# An antibody Fv against a KTSC domain-containing protein

The surface covered by this antibody lay across the helices of a KTSC domain-containing protein and spread onto the neighbouring loops and strands. It mixed exposed aromatic and aliphatic side chains with acidic, basic and neutral polar groups.

Target sequence: MSIPEMVPVASSNVAEIGHDANTEVLFIRFNDGSLYTYKGVPVFEYEGLLSADSVGSYLHRNIKGNYPYERIG

Starting design: VH: EVQLVESGGGLVQPGGSLRLSCAASGFKNNKIQMHWVRQAPGKGLEWVAYILEIGGITYYADSVKGRFTISADTSKNTAYLQMNSLRAEDTAVYYCARFDFWYDDSTGTPTLKDYWGQGTLVTVSS VL: DIQMTQSPSSLSASVGDRVTITCRASQSIRKYLAWYQQKPGKAPKLLIYSASSLQSGVPSRFSGSRSGTDFTLTISSLQPEDFATYYCQQYRSMPWTFGQGTKVEIK

Computed backbone of the complex, before any changes:
């Protein structure tokens, strides 16, 4: 699995996020170094995360319950 | 006061090139995210290309892949559509558009706001 | 690519009529469907997003609904300013795709 370009974000929990538009996989790296993937995530959700006042709140409310996920690192 | 302004349209011969610009102003952040949507005379809307500059993401409709390139200049808040090897079927009004998705605390769901330019006409004719 | 099949291509109606326009996606797009209104010489304007969420400033006579991959735009009582062309558009996956459009004309 290729990791896309990761973009740093201002968050107490999330360090950086990335998205592969061809596979529709969202990548979340947390501040503790863990890396999670969320499958089937549209590009607009990635834009929403990048624009969110709270990345953690967006992830919780719009991503976590809506897309299957897996820790890969 | 939020505005998208297209420029660069005109008459060009088949096989020619043209560069469209989309200048953005009045947005709260400088992230470049832009779509191009075209409409041939008397026809429906056709999505053409997308850029999200901060994430290194571009996408193209199959009808323009290999001929068109979308790019951005953050210092000018401007997105570009370089159109090469133009064909008669590329004749259209070209709109730039921005679609802001964000989390709205009051609704608890992603919210969408659209912004469109006025359009610029590209005519490909001999 | 996800194809959006919109019907009818045109319709004639009178002020006060209930108008229904339908759109079918070729595969699941969940709720990620928008409806736009376009008047001649103007850019499109978003009416509805997420299948049924009304955009700010859009009259409540417009509504959207979803049943699986079938989507409906309804105008409950057509007004003179509603004569326009309407497009559905999926934003679930790139490339984004529009329906063919429905021209709503005065009878």
């Amino acid at each position: 699995m290729s990791i896309p370009e990761m973009v740093p974000v201002a968050s107490s929990n999330v360090a950086e996020i990335g998205h592969d538009a061809n596979t529709e996989v969202l990548f979340i790296r947390f501040n503790d170094g863990s890396l999670y993937t969320y499958k089937g995530v549209p590009v607009f959700e990635y834009e929403g995360l990048l624009s969110a006042d709270s990345v953690g709140s967006y992830l919780h409310r719009n991503i976590k319950g809506n897309y299957p996920y897996e820790r890969i690192g | 006061e939020v505005q998208l302004v297209e420029s660069g349209g005109g008459l060009v011969q088949p096989g020619g090139s043209l560069r469209l610009s989309c200048a953005a102003s009045g947005f709260k952040n400088n992230k470049i995210q832009m779509h191009w949507v075209r409409q041939a005379p008397g026809k429906g809307l056709e999505w053409v290309a997308y850029i999200l500059e901060i994430g290194g993401i571009t996408y193209y409709a199959d009808s323009v892949k290999g001929r068109f390139t979308i790019s951005a200049d953050t210092s000018k808040n401007t997105a570009y559509l370089q159109m090469n090897s133009l064909r008669a079927e590329d004749t259209a009004v070209y709109y730039c558009a921005r679609f802001d998705f964000w989390y709205d605390d009051s609704t608890g769901t992603p919210t969408l706001k659209d912004y469109w330019g006025q359009g610029t006409l590209v005519t490909v004719s001999s | 690519d996800i194809q959006m099949t919109q019907s009818p291509s045109s319709l004639s109606a009178s002020v006060g009529d209930r108008v229904t326009i339908t759109c079918r996606a070729s595969q699941s797009i969940r709720k990620y469907l928008a409806w736009y209104q376009q008047k001649p010489g103007k850019a499109p304007k978003l009416l509805i997003y997420s299948a049924s969420s009304l955009q700010s400033g859009v009259p409540s006579r417009f509504s959207g609904s979803r049943s699986g991959t079938d989507f409906t735009l309804t105008i409950s009582s057509l007004q003179p300013e509603d004569f326009a062309t309407y497009y559905c558009q999926q934003y679930r996956s790139m490339p984004w795709t529009f329906g063919q459009g429905t021209k709503v004309e005065i009878k």

All structures and outcomes are computational predictions, with each effect on binding computed rather than measured by experiment. Residues are numbered sequentially along each chain, not by an antibody convention.

At the start, the heavy chain's first two loops met target V7, A21, V43, Y46, E47, L50 and S51, while its third reached F44, Y58, R61 and N62. The light chain met target E24, G40, P42, F44 and Y67. Each variant was compared with its parent, the best design up to that point, and its mutations were carried forward only where stated.

## Light-chain Y32F

Light-chain Y32F ranked lower than the parent. Phenylalanine still rested against target P42 and F44 but lacked the hydroxyl that had hydrogen-bonded to Y67. That loss probably contributed, although heavy-chain P110 also parted from target N62.

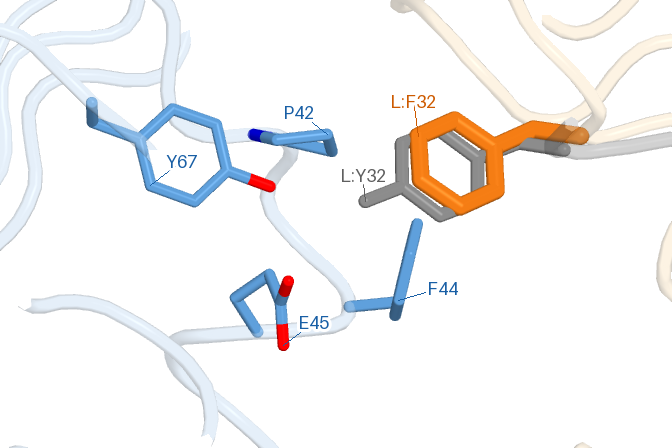
Light-chain Y32F is shown with target P42, F44, E45 and Y67, the old side chain in gray, the new in orange and the target residues in blue. The close-ups each come from a single predicted structure, whose polar contacts are dashed; a bond that most other predictions lack is treated as absent in the text.

## Heavy-chain Y59H

Heavy-chain Y59H ranked about level with the parent. Tyrosine had leaned on target A21 and hydrogen-bonded to its backbone, whereas histidine only grazed A21 and N22. Heavy-chain I57 gained contact with target H19, but heavy-chain P110 left target N62, and light-chain Y32 left target P42 and Y67. Why these losses cost so little was unclear.

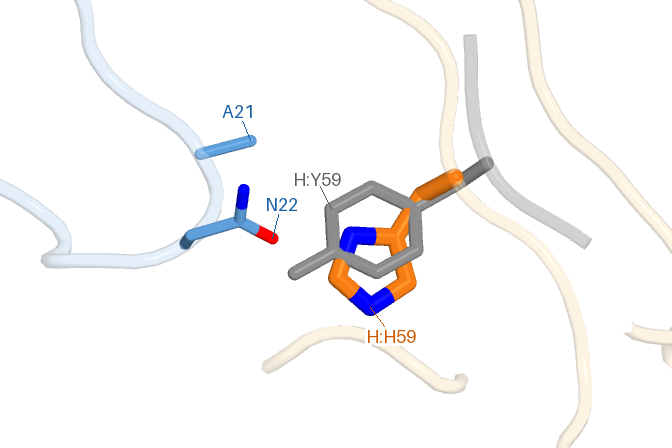
Heavy-chain Y59H is shown beside target A21 and N22.

## Heavy-chain I32L + T107L + light-chain Y32W

The variant with heavy-chain I32L + T107L + light-chain Y32W ranked higher and became the parent. Neither heavy-chain position touched the target consistently, before or after. Tryptophan kept the contact with target F44 but gave up P42 and Y67, and light-chain R30 now hydrogen-bonded to target Y67 instead. Heavy-chain Y59 reached target N22, while heavy-chain L52 left target E47. The broad indole may have suited F44, but no mutation could be credited separately.

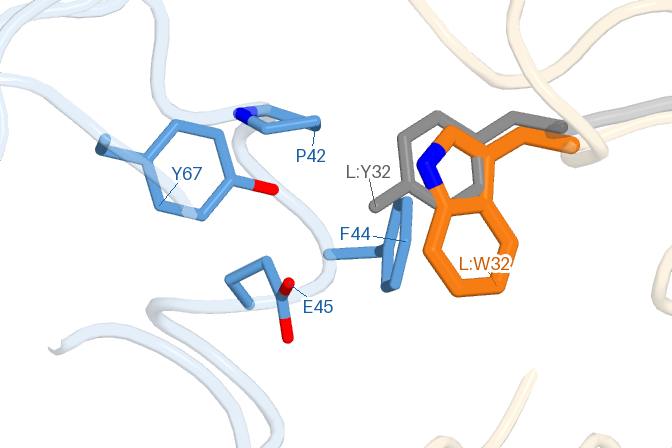
Light-chain Y32W is shown with target P42, F44, E45 and Y67.

## Heavy-chain P110V

Heavy-chain P110V ranked far lower. Proline had lain against target F44, but the valine variant could not be placed reliably on the target. Proline restricts the backbone, so its removal may have loosened the third heavy-chain loop in this parent.

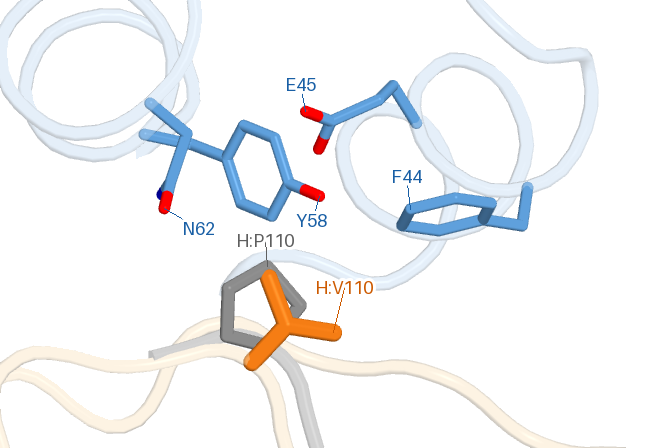
Heavy-chain P110V is superimposed on the parent's pose, with target F44, E45, Y58 and N62.

## Heavy-chain L52I + I57D + light-chain R30H

Together, heavy-chain L52I + I57D + light-chain R30H ranked far lower. In the parent, heavy-chain L52 and I57 had pressed against target Y46, and light-chain R30 had hydrogen-bonded to target Y67. No dependable arrangement emerged for the variant. Placing aspartate in a nonpolar contact was one plausible cause.

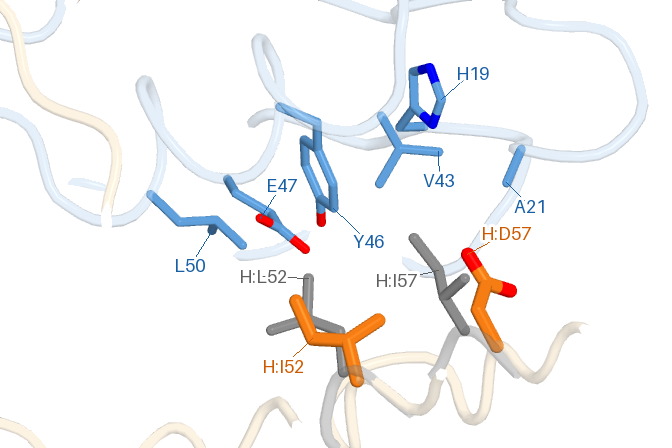
Heavy-chain I57D + L52I is shown with target H19, A21, V43, Y46, E47 and L50.

## Heavy-chain P110V + light-chain R92Q

Heavy-chain P110V + light-chain R92Q ranked much lower than the parent. The antibody sat differently, with valine against target F44 and E47. Arginine had formed a salt bridge with target E24, hydrogen-bonded to the G40 backbone and lain along P42; glutamine merely brushed E45, N62 and Y67. Either mutation could have driven the shift.

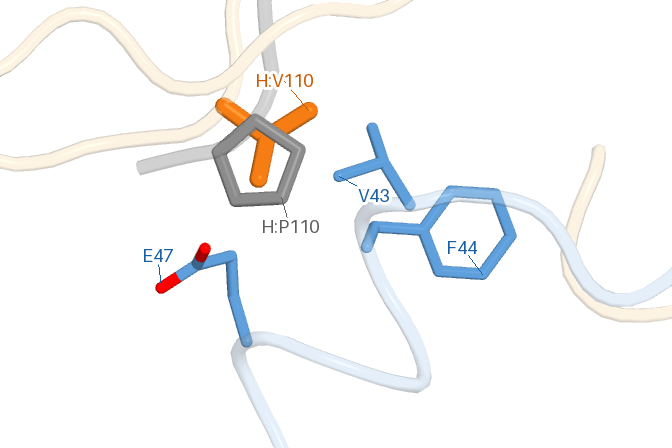
Heavy-chain P110V is shown with target V43, F44 and E47, the parent superimposed on the new pose.

## Heavy-chain I54N + F101M + Y103H

With heavy-chain I54N + F101M + Y103H, the design ranked far lower. Asparagine kept little of isoleucine's contact with target V7, while methionine still met F44. Histidine hydrogen-bonded to target E45, Y58 and N62 but lost tyrosine's contact with R61. Light-chain R30 also lost its bond to target Y67. The new polar bonds apparently did not make up for the lost contacts, though the blame could not be apportioned.

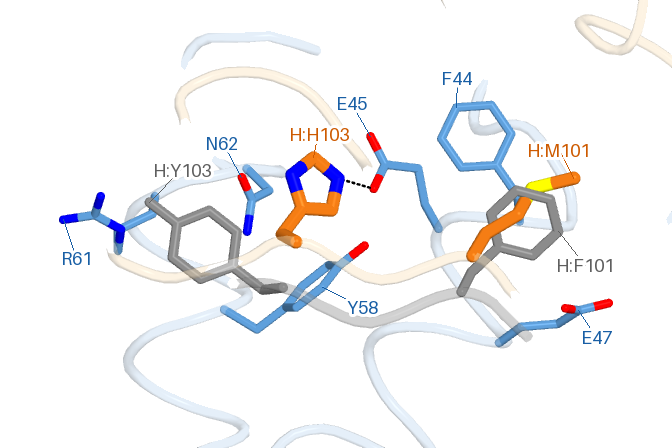
Heavy-chain Y103H + F101M is shown with target F44, E45, E47, Y58, R61 and N62.

## Heavy-chain G56H + light-chain W32I

Heavy-chain G56H + light-chain W32I ranked lower. Histidine lay against target E5 and hydrogen-bonded to it, where glycine had scarcely reached. Isoleucine still touched target F44, but heavy-chain P110 no longer did. Thinner coverage of F44 may have outweighed the gain at E5.

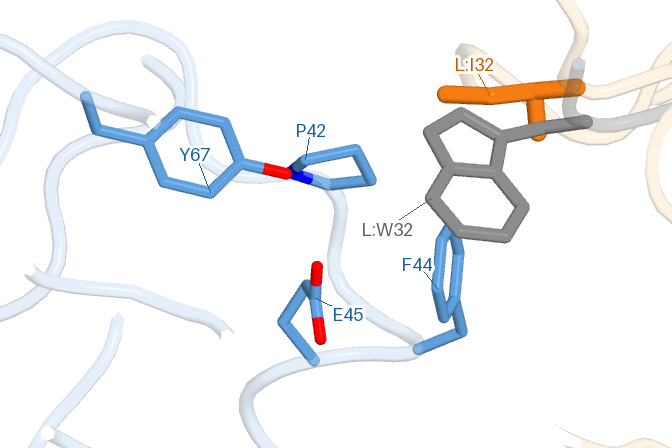
Light-chain W32I is shown with target P42, F44, E45 and Y67.

## Heavy-chain G108D + P110V

Heavy-chain G108D + P110V ranked higher, and both mutations were kept. Where glycine had made no lasting contact, aspartate formed a salt bridge with target R61. Valine retained proline's contact with target F44 and added Y58, and the backbone of heavy-chain F101 hydrogen-bonded to target S51.

Because P110V alone had ranked far lower against the same parent, G108D made the difference, perhaps by tethering a looser loop to R61. Whether aspartate would have helped without valine was not tested.

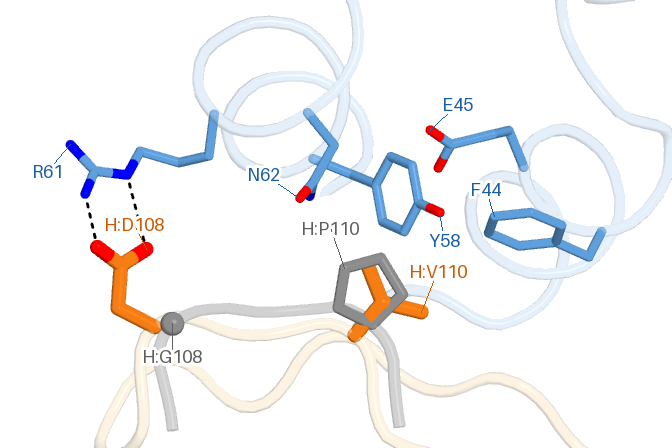
Heavy-chain G108D + P110V is shown with target F44, E45, Y58, R61 and N62.

## Light-chain R92Q

On its own, light-chain R92Q ranked lower. Glutamine preserved the hydrogen bond to the target G40 backbone but lost the E24 salt bridge and the P42 contact. Light-chain R30 gained contacts with target G40 and Y67, while heavy-chain F101 lost its bond to target S51. Arginine's charge and reach probably mattered here.

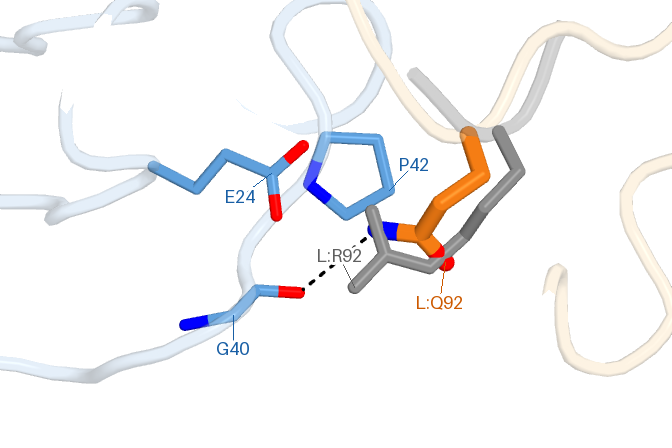
Light-chain R92Q is shown with target E24, G40 and P42.

## Heavy-chain T111V

Heavy-chain T111V left the ranking essentially unchanged. Neither residue made sustained contact with the target, consistent with a neutral exchange between side chains of similar shape.

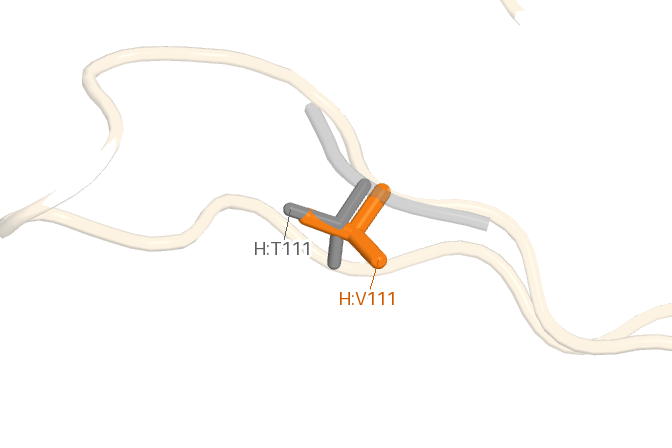
Heavy-chain T111V is shown with no target residue near enough to draw.

## Heavy-chain I57F

The heavy-chain I57F variant ranked lower. Isoleucine had rested on target Y46, whereas phenylalanine lay against A21 and V43. The bond from heavy-chain F101 to target S51 also disappeared. Nonpolar character alone seemed insufficient without the fit against Y46.

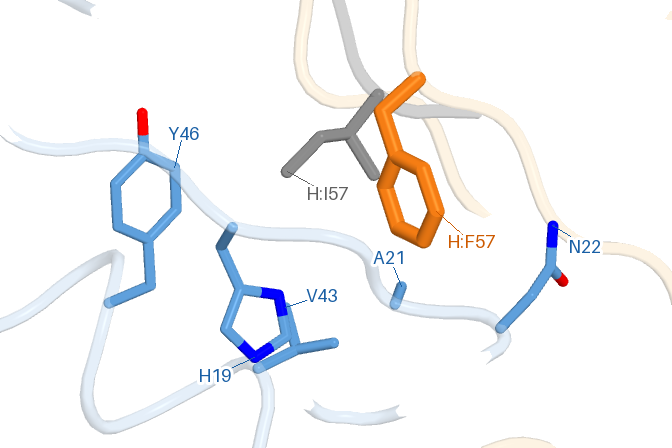
Heavy-chain I57F is shown with target H19, A21, N22, V43 and Y46.

## Light-chain M94L

Light-chain M94L ranked higher and was carried forward. Both side chains touched target V43, so the contacts did not explain the gain. The less flexible leucine may have been easier to hold in place.

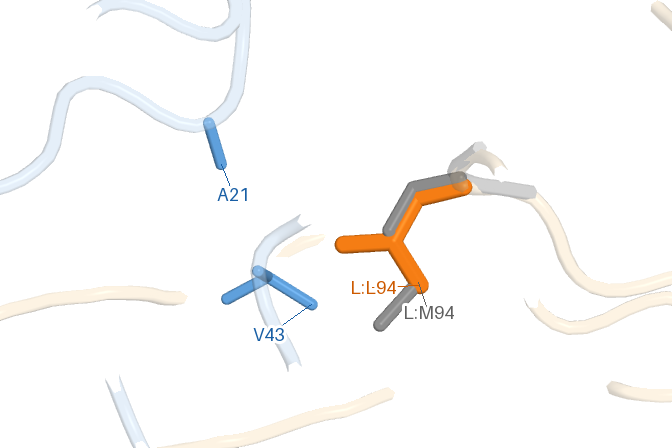
Light-chain M94L is shown with target A21 and V43.

## Heavy-chain Y59E

With heavy-chain Y59E, the design ranked far lower. Tyrosine had covered target A21 and N22, but the variant had no trustworthy placement. Since histidine had been tolerated in an earlier parent, the negative charge or the absence of a ring was the likely problem.

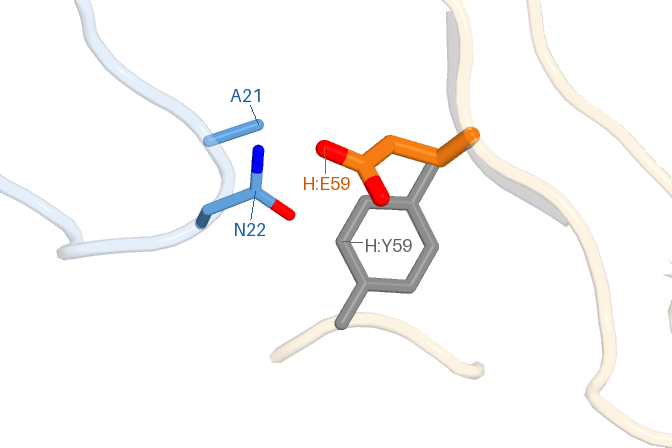
Heavy-chain Y59E is superimposed on the parent's pose, with target A21 and N22.

## Heavy-chain F101H + Y103H + light-chain R92N

Heavy-chain F101H + Y103H + light-chain R92N ranked lower. The histidines kept the former rings' contacts with target F44, Y58, R61 and N62, and heavy-chain H103 added a hydrogen bond to N62. Asparagine only skimmed target E24 and P42, losing arginine's salt bridge and backbone bond. This echoed R92Q, although the histidines may also have contributed.

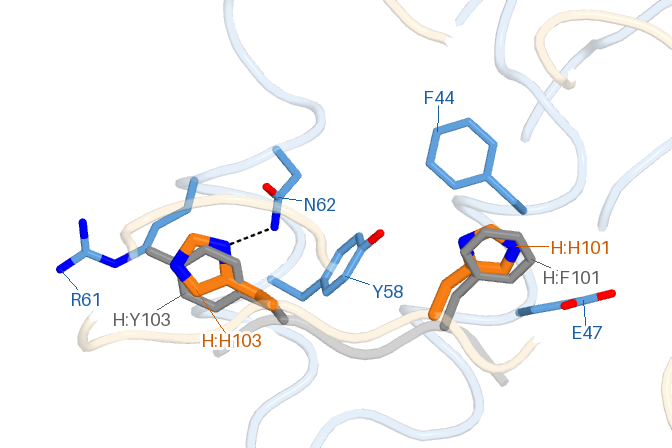
Heavy-chain F101H + Y103H is shown with target F44, E47, Y58, R61 and N62.

## Heavy-chain Y50D + D105P + light-chain R30K

The combination of heavy-chain Y50D + D105P + light-chain R30K ranked lower. Tyrosine had lain across target V43 and E47 and hydrogen-bonded to the latter; aspartate instead put a negative charge near E47, probably repelling it. Heavy-chain position 105 remained peripheral, and lysine did not keep arginine's bond to target Y67. These effects were not separated.

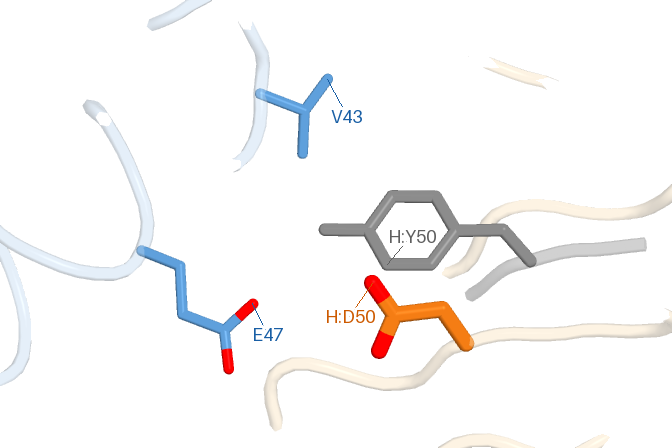
Heavy-chain Y50D is shown with target V43 and E47.

## Heavy-chain V110I

Heavy-chain V110I ranked about the same as the parent. Isoleucine stayed against target F44 and exchanged Y58 for N62, apparently an even trade.

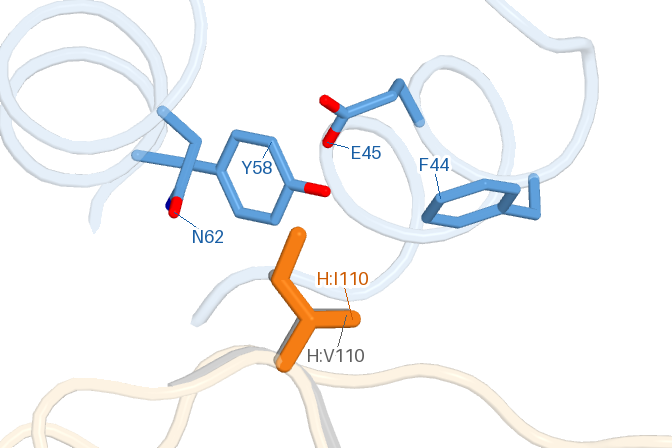
Heavy-chain V110I is shown with target F44, E45, Y58 and N62.

## Heavy-chain F99L + light-chain W32K

Heavy-chain F99L + light-chain W32K ranked far lower. Phenylalanine had only grazed target E47, while tryptophan had covered F44, and the variant's position on the target was uncertain. Charged lysine was plausibly a poor partner for F44, but F99L could also have disturbed its own loop.

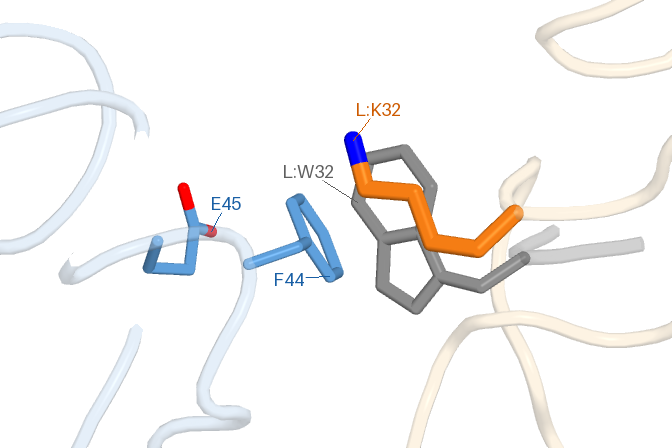
Light-chain W32K is shown with target F44 and E45.

## The final design

The best design overall carried heavy-chain I32L + T107L + G108D + P110V and light-chain Y32W + M94L. It ranked far higher than the starting design, and its interface was predicted with confidence.

Final design: VH: EVQLVESGGGLVQPGGSLRLSCAASGFKNNKLQMHWVRQAPGKGLEWVAYILEIGGITYYADSVKGRFTISADTSKNTAYLQMNSLRAEDTAVYYCARFDFWYDDSLDTVTLKDYWGQGTLVTVSS VL: DIQMTQSPSSLSASVGDRVTITCRASQSIRKWLAWYQQKPGKAPKLLIYSASSLQSGVPSRFSGSRSGTDFTLTISSLQPEDFATYYCQQYRSLPWTFGQGTKVEIK

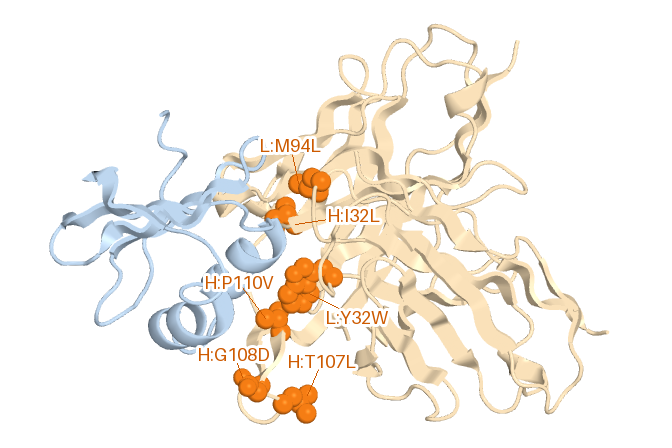
The final complex is shown with the target in pale blue, the binder in pale orange and the side chains that differ from the start as orange spheres.

## What this target wanted from a binder

The predictions favored nonpolar coverage of target F44, supplied by aromatic light-chain W32 and Y91 and heavy-chain F101. Valine or isoleucine at heavy-chain 110 joined them when heavy-chain D108 was present to pair with target R61, although that salt bridge was not among the final model's steady contacts. Leucine at light-chain 94 suited target V43, and isoleucine at heavy-chain 57 suited target Y46.

Around this patch, the predictions favored arginine at light-chain 92 for target E24, G40 and P42. Heavy-chain 59 accepted tyrosine or histidine near target A21. Support was weaker, coming only from combined mutations, for heavy-chain Y50 at target V43 and E47, heavy-chain Y103 at target Y58, R61 and N62, and light-chain R30 at target Y67.

The predictions argued against acidic residues at heavy-chain 59 and, less certainly, 50 and 57. They also disfavored phenylalanine at heavy-chain 57, neutral amides at light-chain 92, and heavy-chain P110V without G108D. At light-chain 32, they favored tryptophan or tyrosine over phenylalanine, and probably over isoleucine or lysine.